# Fitting a nanobody to a RelE/StbE family toxin

The target is a bacterial mRNA interferase toxin of the RelE/StbE family, part of a type II toxin-antitoxin system. The site poses a problem of mixed chemistry. Its strands expose the nonpolar side chains of tyrosine, isoleucine and leucine beside polar and acidic groups, and a neighboring loop is crowded with charge. A binder has to cover the nonpolar surface while supplying partners for the polar atoms it buries.

All structures here are computed, and each verdict on binding is a prediction drawn from a modeled interface rather than a measurement.

Target sequence: MVLYKTPSFIRAAKQLIKKNPYISNDFKNTLEKLAEDPFDAQLKTHKLKGRLFGSYACSVNYEIRIIFQLIKDDDKREKIILFEGIGTHDNVY

Starting nanobody: QVQLVESGGGLVQAGGSLRLSCAASGSTSPSYFMGWYRQAPGKQRELVAAIIGGTRRIYADSVKGRFTLSRDNAKNTVYLQMNSLKPEDTAVYYCNVIIGGSYWGQGTQVTVSS

Predicted structure:
Amino acid sequence: MVLYKTPSFIRAAKQLIKKNPYISNDFKNTLEKLAEDPFDAQLKTHKLKGRLFGSYACSVNYEIRIIFQLIKDDDKREKIILFEGIGTHDNVY
Amino acid sequence: QVQLVESGGGLVQAGGSLRLSCAASGSTSPSYFMGWYRQAPGKQRELVAAIIGGTRRIYADSVKGRFTLSRDNAKNTVYLQMNSLKPEDTAVYYCNVIIGGSYWGQGTQVTVSS
């Protein structure tokens, strides 16, 4: 999997970790699992509804979610994860 | 905050052309992702074409050589030129823009008749 991080995702992740340093290891582990298999059972990945239809969410921990899209580039035979946002349940949905 | 205006859909004969546009307003940030998805009746939404990070263009195999994605940075607008249309291209086309957050258009119907 190839990871694409939007500038807004990078800023949100940095701010979240600055305020909550205890999630840093969970965040790193989550990105590693996503790169390996976005449907790994521990990620609890699911499709979103409503205004975020077309996107997925996974869990960093019980509180923090990452929102992303899965994109397939057949020309390069690559699977892409495009990160859209990160935060608490209420802040990302 | 950010608003998307989609246009250019409609009814066209097979072999014809349409040009879709999607203008993003309400943001001063450059769009990181601009793309088009489509959903035909009874099918899942699929990527048609996209620009990621301003440089990487992706096209679905089913539209390569027929569809061309372009953008106008000054207007923060993405265009999809659809040539040699086939009945299989019939779908609702959705613009997706990521600019501080992810935004989806309301959808525009494209119908290609035999």

Residues are numbered sequentially along each chain, without an antibody numbering scheme.

In the starting model, CDR1 residue Tyr32 lies across target Tyr4 to Pro7 and Leu82, while binder Phe33 covers target Ile71 and Leu82. From CDR2, Ile52 meets target Tyr4, Arg56 forms salt bridges with target Asp73 and Glu78, and Ile58 rests against that same Asp73. From CDR3, Asn96 hydrogen bonds to target Gln69, and Ile98 and Ser102 contact target Glu84. Framework residues also take part.

Each variant is made from the best design so far, called the incumbent, and compared with it.

## CDR1 and CDR3 around Pro7 and Glu84

The first substitution, Y32R in CDR1, is predicted to be damaging. Of the broad surface that the tyrosine covers, arginine reaches only target Pro7. Hydrogen bonds are also lost from binder Arg56 to target Tyr4 and from binder Trp104 to the backbone of target Phe53, although binder Ser102 gains one to target Glu84. A flexible, charged chain appears to be a poor replacement for the flat ring here, and the starting design stays.

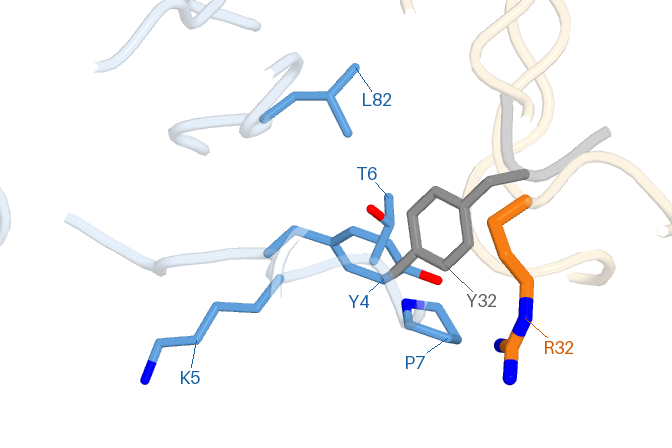
Y32R beside target Tyr4, Lys5, Thr6, Pro7 and Leu82, with the old side chain in gray, the new one in orange and target residues in blue. Dashes in these pictures mark polar contacts in a single prediction; the text follows the consensus of the predictions, so the two can differ.

I98V, in CDR3, is predicted to be advantageous. Isoleucine touches target Thr6, Leu82 and Glu84, whereas valine, one carbon smaller, keeps only Glu84. Nearby, binder Ser102 gains a hydrogen bond to Glu84. That bond may help, but it also appeared with Y32R, so the contacts do not fully explain the gain. This variant becomes the incumbent.

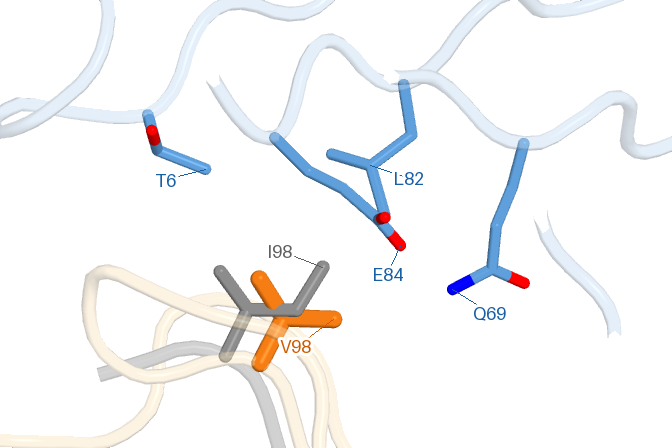
I98V with target Thr6, Gln69, Leu82 and Glu84.

With Y32E, the prediction is that the change is tolerated, leaving binding about level. Glutamate gives up target Tyr4, Lys5 and Leu82 but keeps Thr6 and Pro7, and it hydrogen bonds to both the side chain and backbone of target Ser8. Binder Arg56 loses its bond to Tyr4 and comes against target Lys76. Ser8 lies at the start of a helix, where exposed backbone NH groups suit a carboxylate, so the new bonds plausibly repay the lost ring. The incumbent keeps Tyr32.

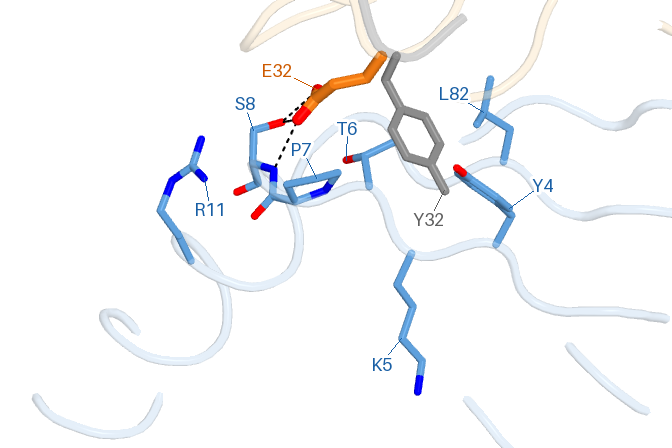
Y32E with target Tyr4 through Ser8, Arg11 and Leu82.

## The CDR2 and CDR3 flanks

In CDR2, I58P is expected to be damaging. Proline keeps the isoleucine's contact with target Asp73 and adds Ile71, which binder Ile52 now reaches too. Elsewhere, binder Tyr32 slips off target Lys5 and binder Asp61 leaves target Asp74. Proline restricts the backbone and lacks an amide hydrogen, so it may distort this segment at a cost the added contacts cannot repay. It is not retained.

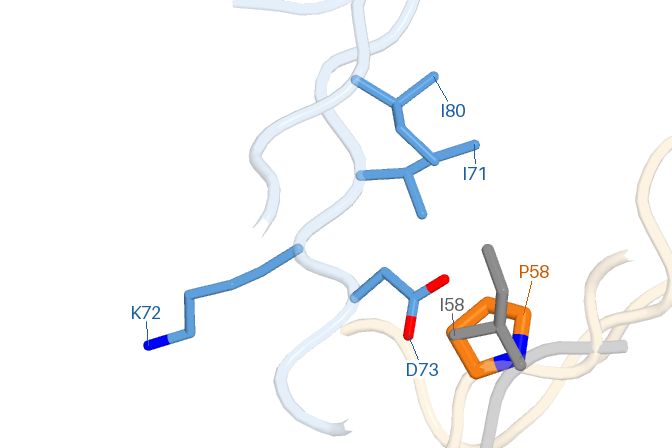
I58P with target Ile71, Lys72, Asp73 and Ile80.

S102F, in CDR3, is also predicted to be damaging. The phenylalanine reaches target Leu52 and still touches Glu84, but it cannot make the serine's hydrogen bond, and binder Val98 loses contact with Glu84 as well. The likely cost is a carboxylate pressed against a ring with no donor to offer. Ser102 stays.

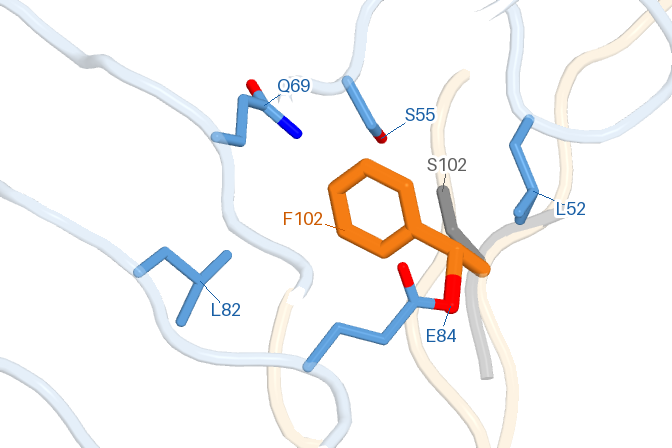
S102F with target Leu52, Ser55, Gln69, Leu82 and Glu84.

The next variant combines I52L and R56I in CDR2 with S102N in CDR3. It is predicted to be severely damaging and is set aside. No reliable binding arrangement emerges, so only the old contacts can be examined. Binder Ile52 lies against target Tyr4 and Ile80, Ser102 bonds to target Glu84, and Arg56 pairs with target Asp73 and Glu78. Removing those salt bridges is a reasonable suspect, but the substitutions cannot be judged separately.

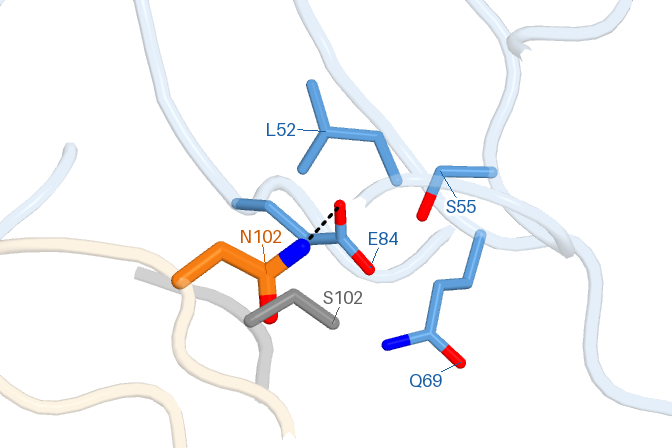
S102N with target Leu52, Ser55, Gln69 and Glu84.

## The strand surface at Ile71 and Leu82

For F33Q in CDR1, the predicted effect is damaging. Phenylalanine spans target Ile71 and Leu82, while glutamine reaches only Leu82. Binder Tyr32 also loses target Lys5, and binder Val98 loses target Glu84. These two aliphatic target side chains offer an amide no hydrogen bonds, which probably explains why the ring serves better. The incumbent is unchanged.

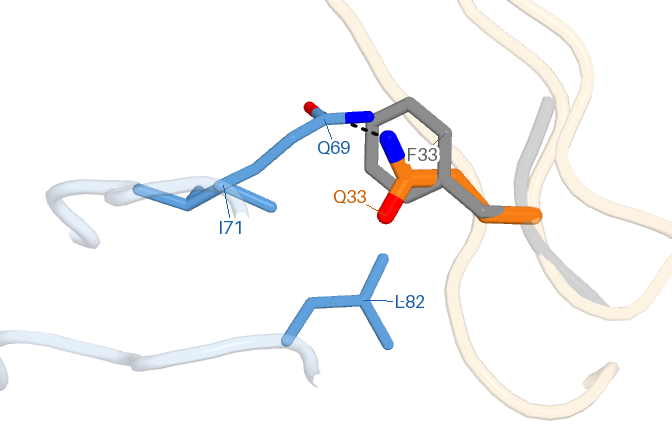
F33Q with target Gln69, Ile71 and Leu82.

Together, S31A, F33Y and V98I are predicted to be tolerated, with no clear gain or loss. Binder position 31 makes no lasting target contact as either serine or alanine. Tyr33 covers target Ile71 and Leu82 as phenylalanine does. Ile98 adds Leu82 to its contact with target Glu84, while binder Ser102 loses its hydrogen bond there. Keeping an aromatic ring seems to preserve the central contact, but none of the three is carried forward.

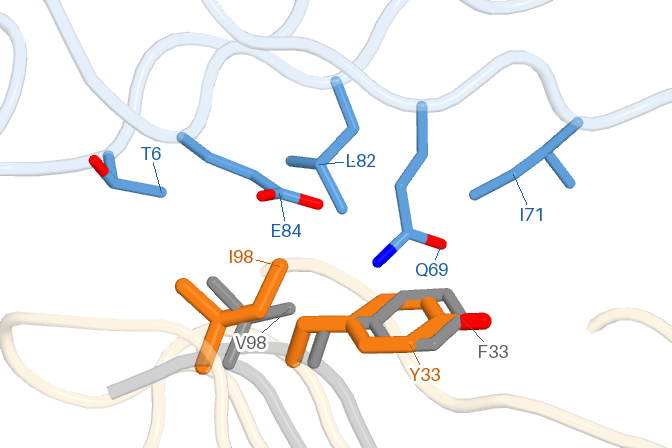
V98I and F33Y with target Thr6, Gln69, Ile71, Leu82 and Glu84.

## From the Tyr4 strand to the Asp73 edge

Combining Y32R, I58L and N96G, one in each CDR, is predicted to be severely damaging. The complex cannot be modeled with confidence. The variant removes the tyrosine that covers target Tyr4 to Pro7, reshapes the side chain against target Asp73, and deletes the amide that bonds to target Gln69. Y32R was unfavorable alone, but the share of each substitution here is unknown. All are discarded.

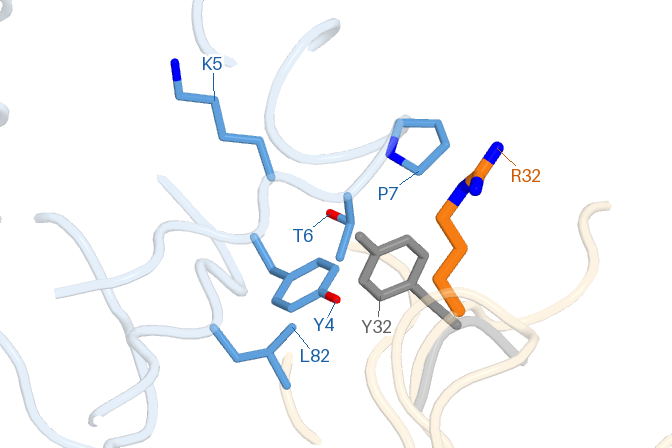
Y32R with target Tyr4, Lys5, Thr6, Pro7 and Leu82.

I58H by itself is expected to be severely damaging. The isoleucine rests against target Asp73, but with histidine the nanobody finds no dependable placement. Although a polar ring might seem a natural neighbor for aspartate, this result and I58P suggest that the shape or backbone preference of isoleucine matters more. Without new contacts to inspect, that remains an inference. Ile58 stays.

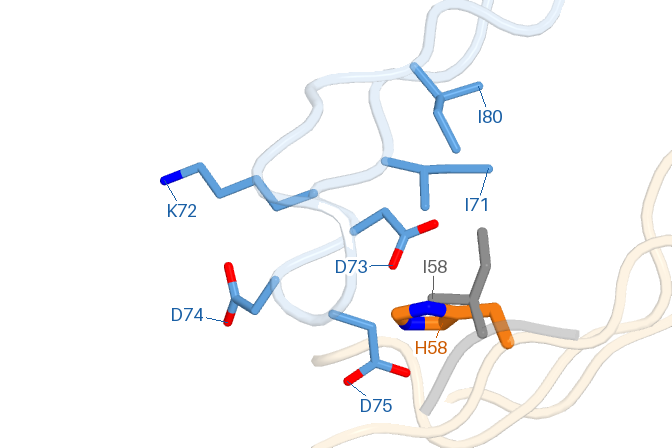
I58H with target Ile71 through Asp75 and Ile80.

A variant carrying Y32G, V98M and S102T is predicted to be damaging. Gly32 only grazes target Tyr4 and Pro7. Met98 extends beyond target Glu84 to Thr6, Gln69 and Leu82, while Thr102 touches Glu84 without the serine's hydrogen bond. Target Tyr4 exchanges its bond with binder Arg56 for one with the backbone of binder Gly53. The methionine's wider reach may be outweighed by the losses at 32 and 102, though no substitution is isolated. The incumbent stands.

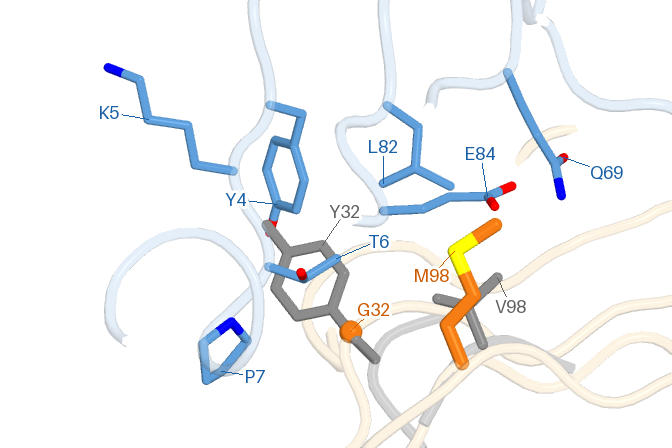
V98M and Y32G with target Tyr4 through Pro7, Gln69, Leu82 and Glu84.

The prediction for F33T, I58Y and G100T together is severely damaging, and the set is dropped. No trustworthy complex is obtained. The changes take the ring off target Ile71 and Leu82, put a bulky side chain where isoleucine met target Asp73, and replace a CDR3 glycine that skims target Ser8 and Glu84. Positions 33 and 58 have each been sensitive alone, so either or both could contribute.

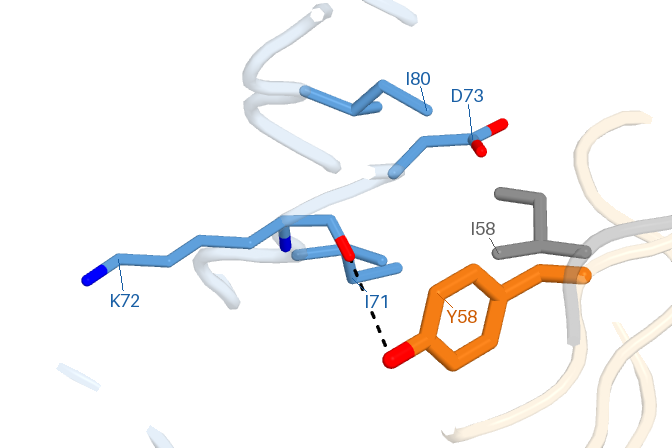
I58Y with target Ile71, Lys72, Asp73 and Ile80.

## The central strands and the Glu84 rim

F33Y, V98N and G100S are predicted to be tolerated as a set, performing about as well as the incumbent. Tyr33 again covers target Ile71 and Leu82. Asn98 only brushes target Thr6 and Glu84, and Ser100 lightly touches target Ser8 and Arg11. Binder Ser102 loses its hydrogen bond to Glu84, while binder Asp61 is no longer close to the like charge of target Asp75. Close nonpolar packing at 98 therefore seems dispensable in this setting. The incumbent is kept.

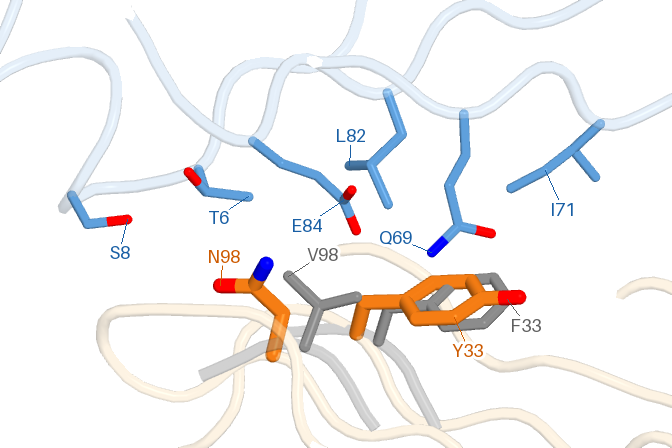
F33Y and V98N with target Thr6, Ser8, Gln69, Ile71, Leu82 and Glu84.

On its own, F33N is predicted to be damaging. Like glutamine, asparagine keeps target Leu82 but loses Ile71, and binder Tyr32 comes away from target Tyr4, Lys5 and Thr6. Binder Ile52 picks up Ile71, and new hydrogen bonds join the binder's Ile99 backbone to target Ser8 and its Ser102 to target Gln69. These additions do not compensate, suggesting that the ring both covers the patch and helps seat its neighbor. Phe33 stays.

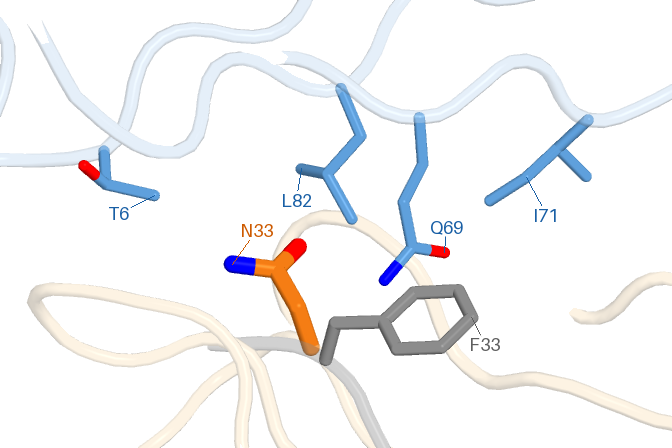
F33N with target Thr6, Gln69, Ile71 and Leu82.

S102K is predicted to be advantageous. Where serine offers target Glu84 a hydrogen bond, lysine forms a salt bridge, and it also bonds to target Ser55 and lies against target Leu52. Phenylalanine reached Leu52 too, so the difference probably comes from the charged tip, which satisfies the polar groups while the hydrocarbon stem covers the leucine. The new incumbent carries I98V and S102K.

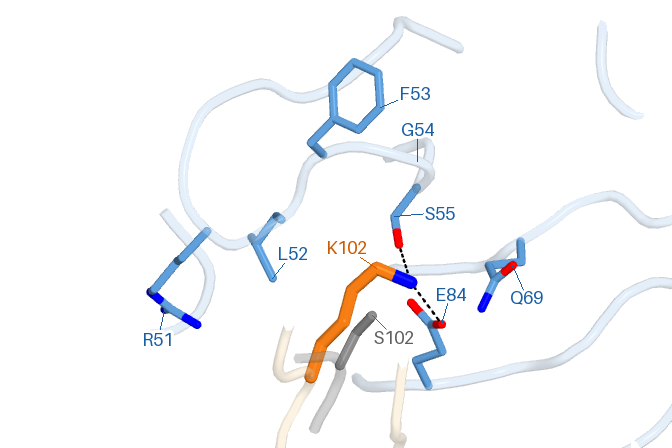
S102K with target Arg51 through Ser55, Gln69 and Glu84.

The combination of Y32E, R57Y and V98L is predicted to be advantageous. Glu32 again trades the tyrosine's broad contact for a position against target Thr6, Pro7 and Ser8, bonding to the serine's side chain and backbone. Binder Arg57 only grazed target Asp73, and Tyr57 makes no persistent contact. Leu98, like valine, touches target Glu84. Binder Arg56 loses its bond to target Tyr4 and takes over target Ile80 from binder Ile52. Because Y32E alone was neutral in an earlier incumbent, the gain cannot be assigned to any one substitution. All three are carried forward.

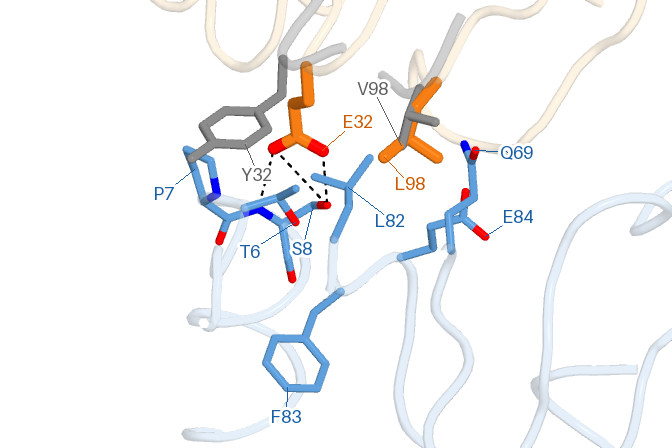
Y32E and V98L with target Thr6, Pro7, Ser8, Gln69, Leu82, Phe83 and Glu84.

## The assembled interface

This last variant is the best overall, differing from the start by Y32E, R57Y, I98L and S102K. It is predicted to bind far better than the starting nanobody, with moderate confidence in the modeled interface.

Final nanobody: QVQLVESGGGLVQAGGSLRLSCAASGSTSPSEFMGWYRQAPGKQRELVAAIIGGTRYIYADSVKGRFTLSRDNAKNTVYLQMNSLKPEDTAVYYCNVLIGGKYWGQGTQVTVSS

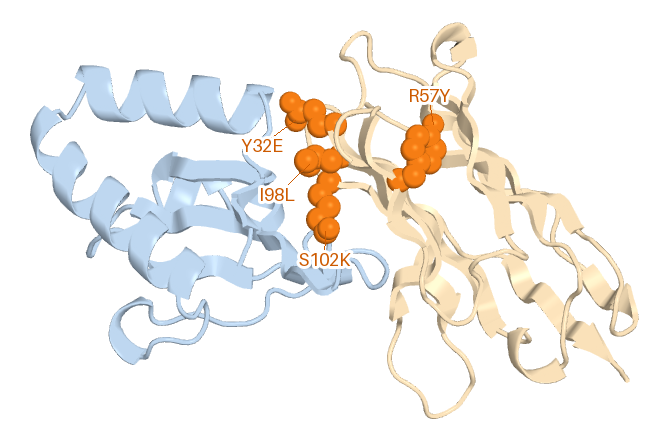
The final complex, with the target in pale blue, the binder in pale orange and side chains that differ from the start as orange spheres.

## What the target asks of a binder

At the center, the predictions favor an aromatic ring at binder position 33 over target Ile71 and Leu82. Phenylalanine serves, tyrosine is tolerated in combinations, and the amides fare worse.

At the edges, they favor side chains matched to their local partners. Lysine at 102 pairs with target Glu84 and Ser55, where phenylalanine is unfavorable. Position 32 accepts either tyrosine for coverage or glutamate for bonding to target Ser8, while arginine is best avoided. Position 98 is more permissive: valine improves on isoleucine when changed alone, and leucine appears in the best design.

The predictions also favor keeping Ile58 against target Asp73 and avoiding proline or histidine there. Binder Arg56, paired with target Asp73 and Glu78, and binder Asn96, bonded to target Gln69, are prudent to retain, although each was changed only in combination. The framework contacts go untested but persist in the final model: Tyr37 with target Gln69, Arg45 and Trp104 with target Phe53, and Lys64 with target Asp75. Throughout, the predictions favor chemical fit over simply touching more of the target.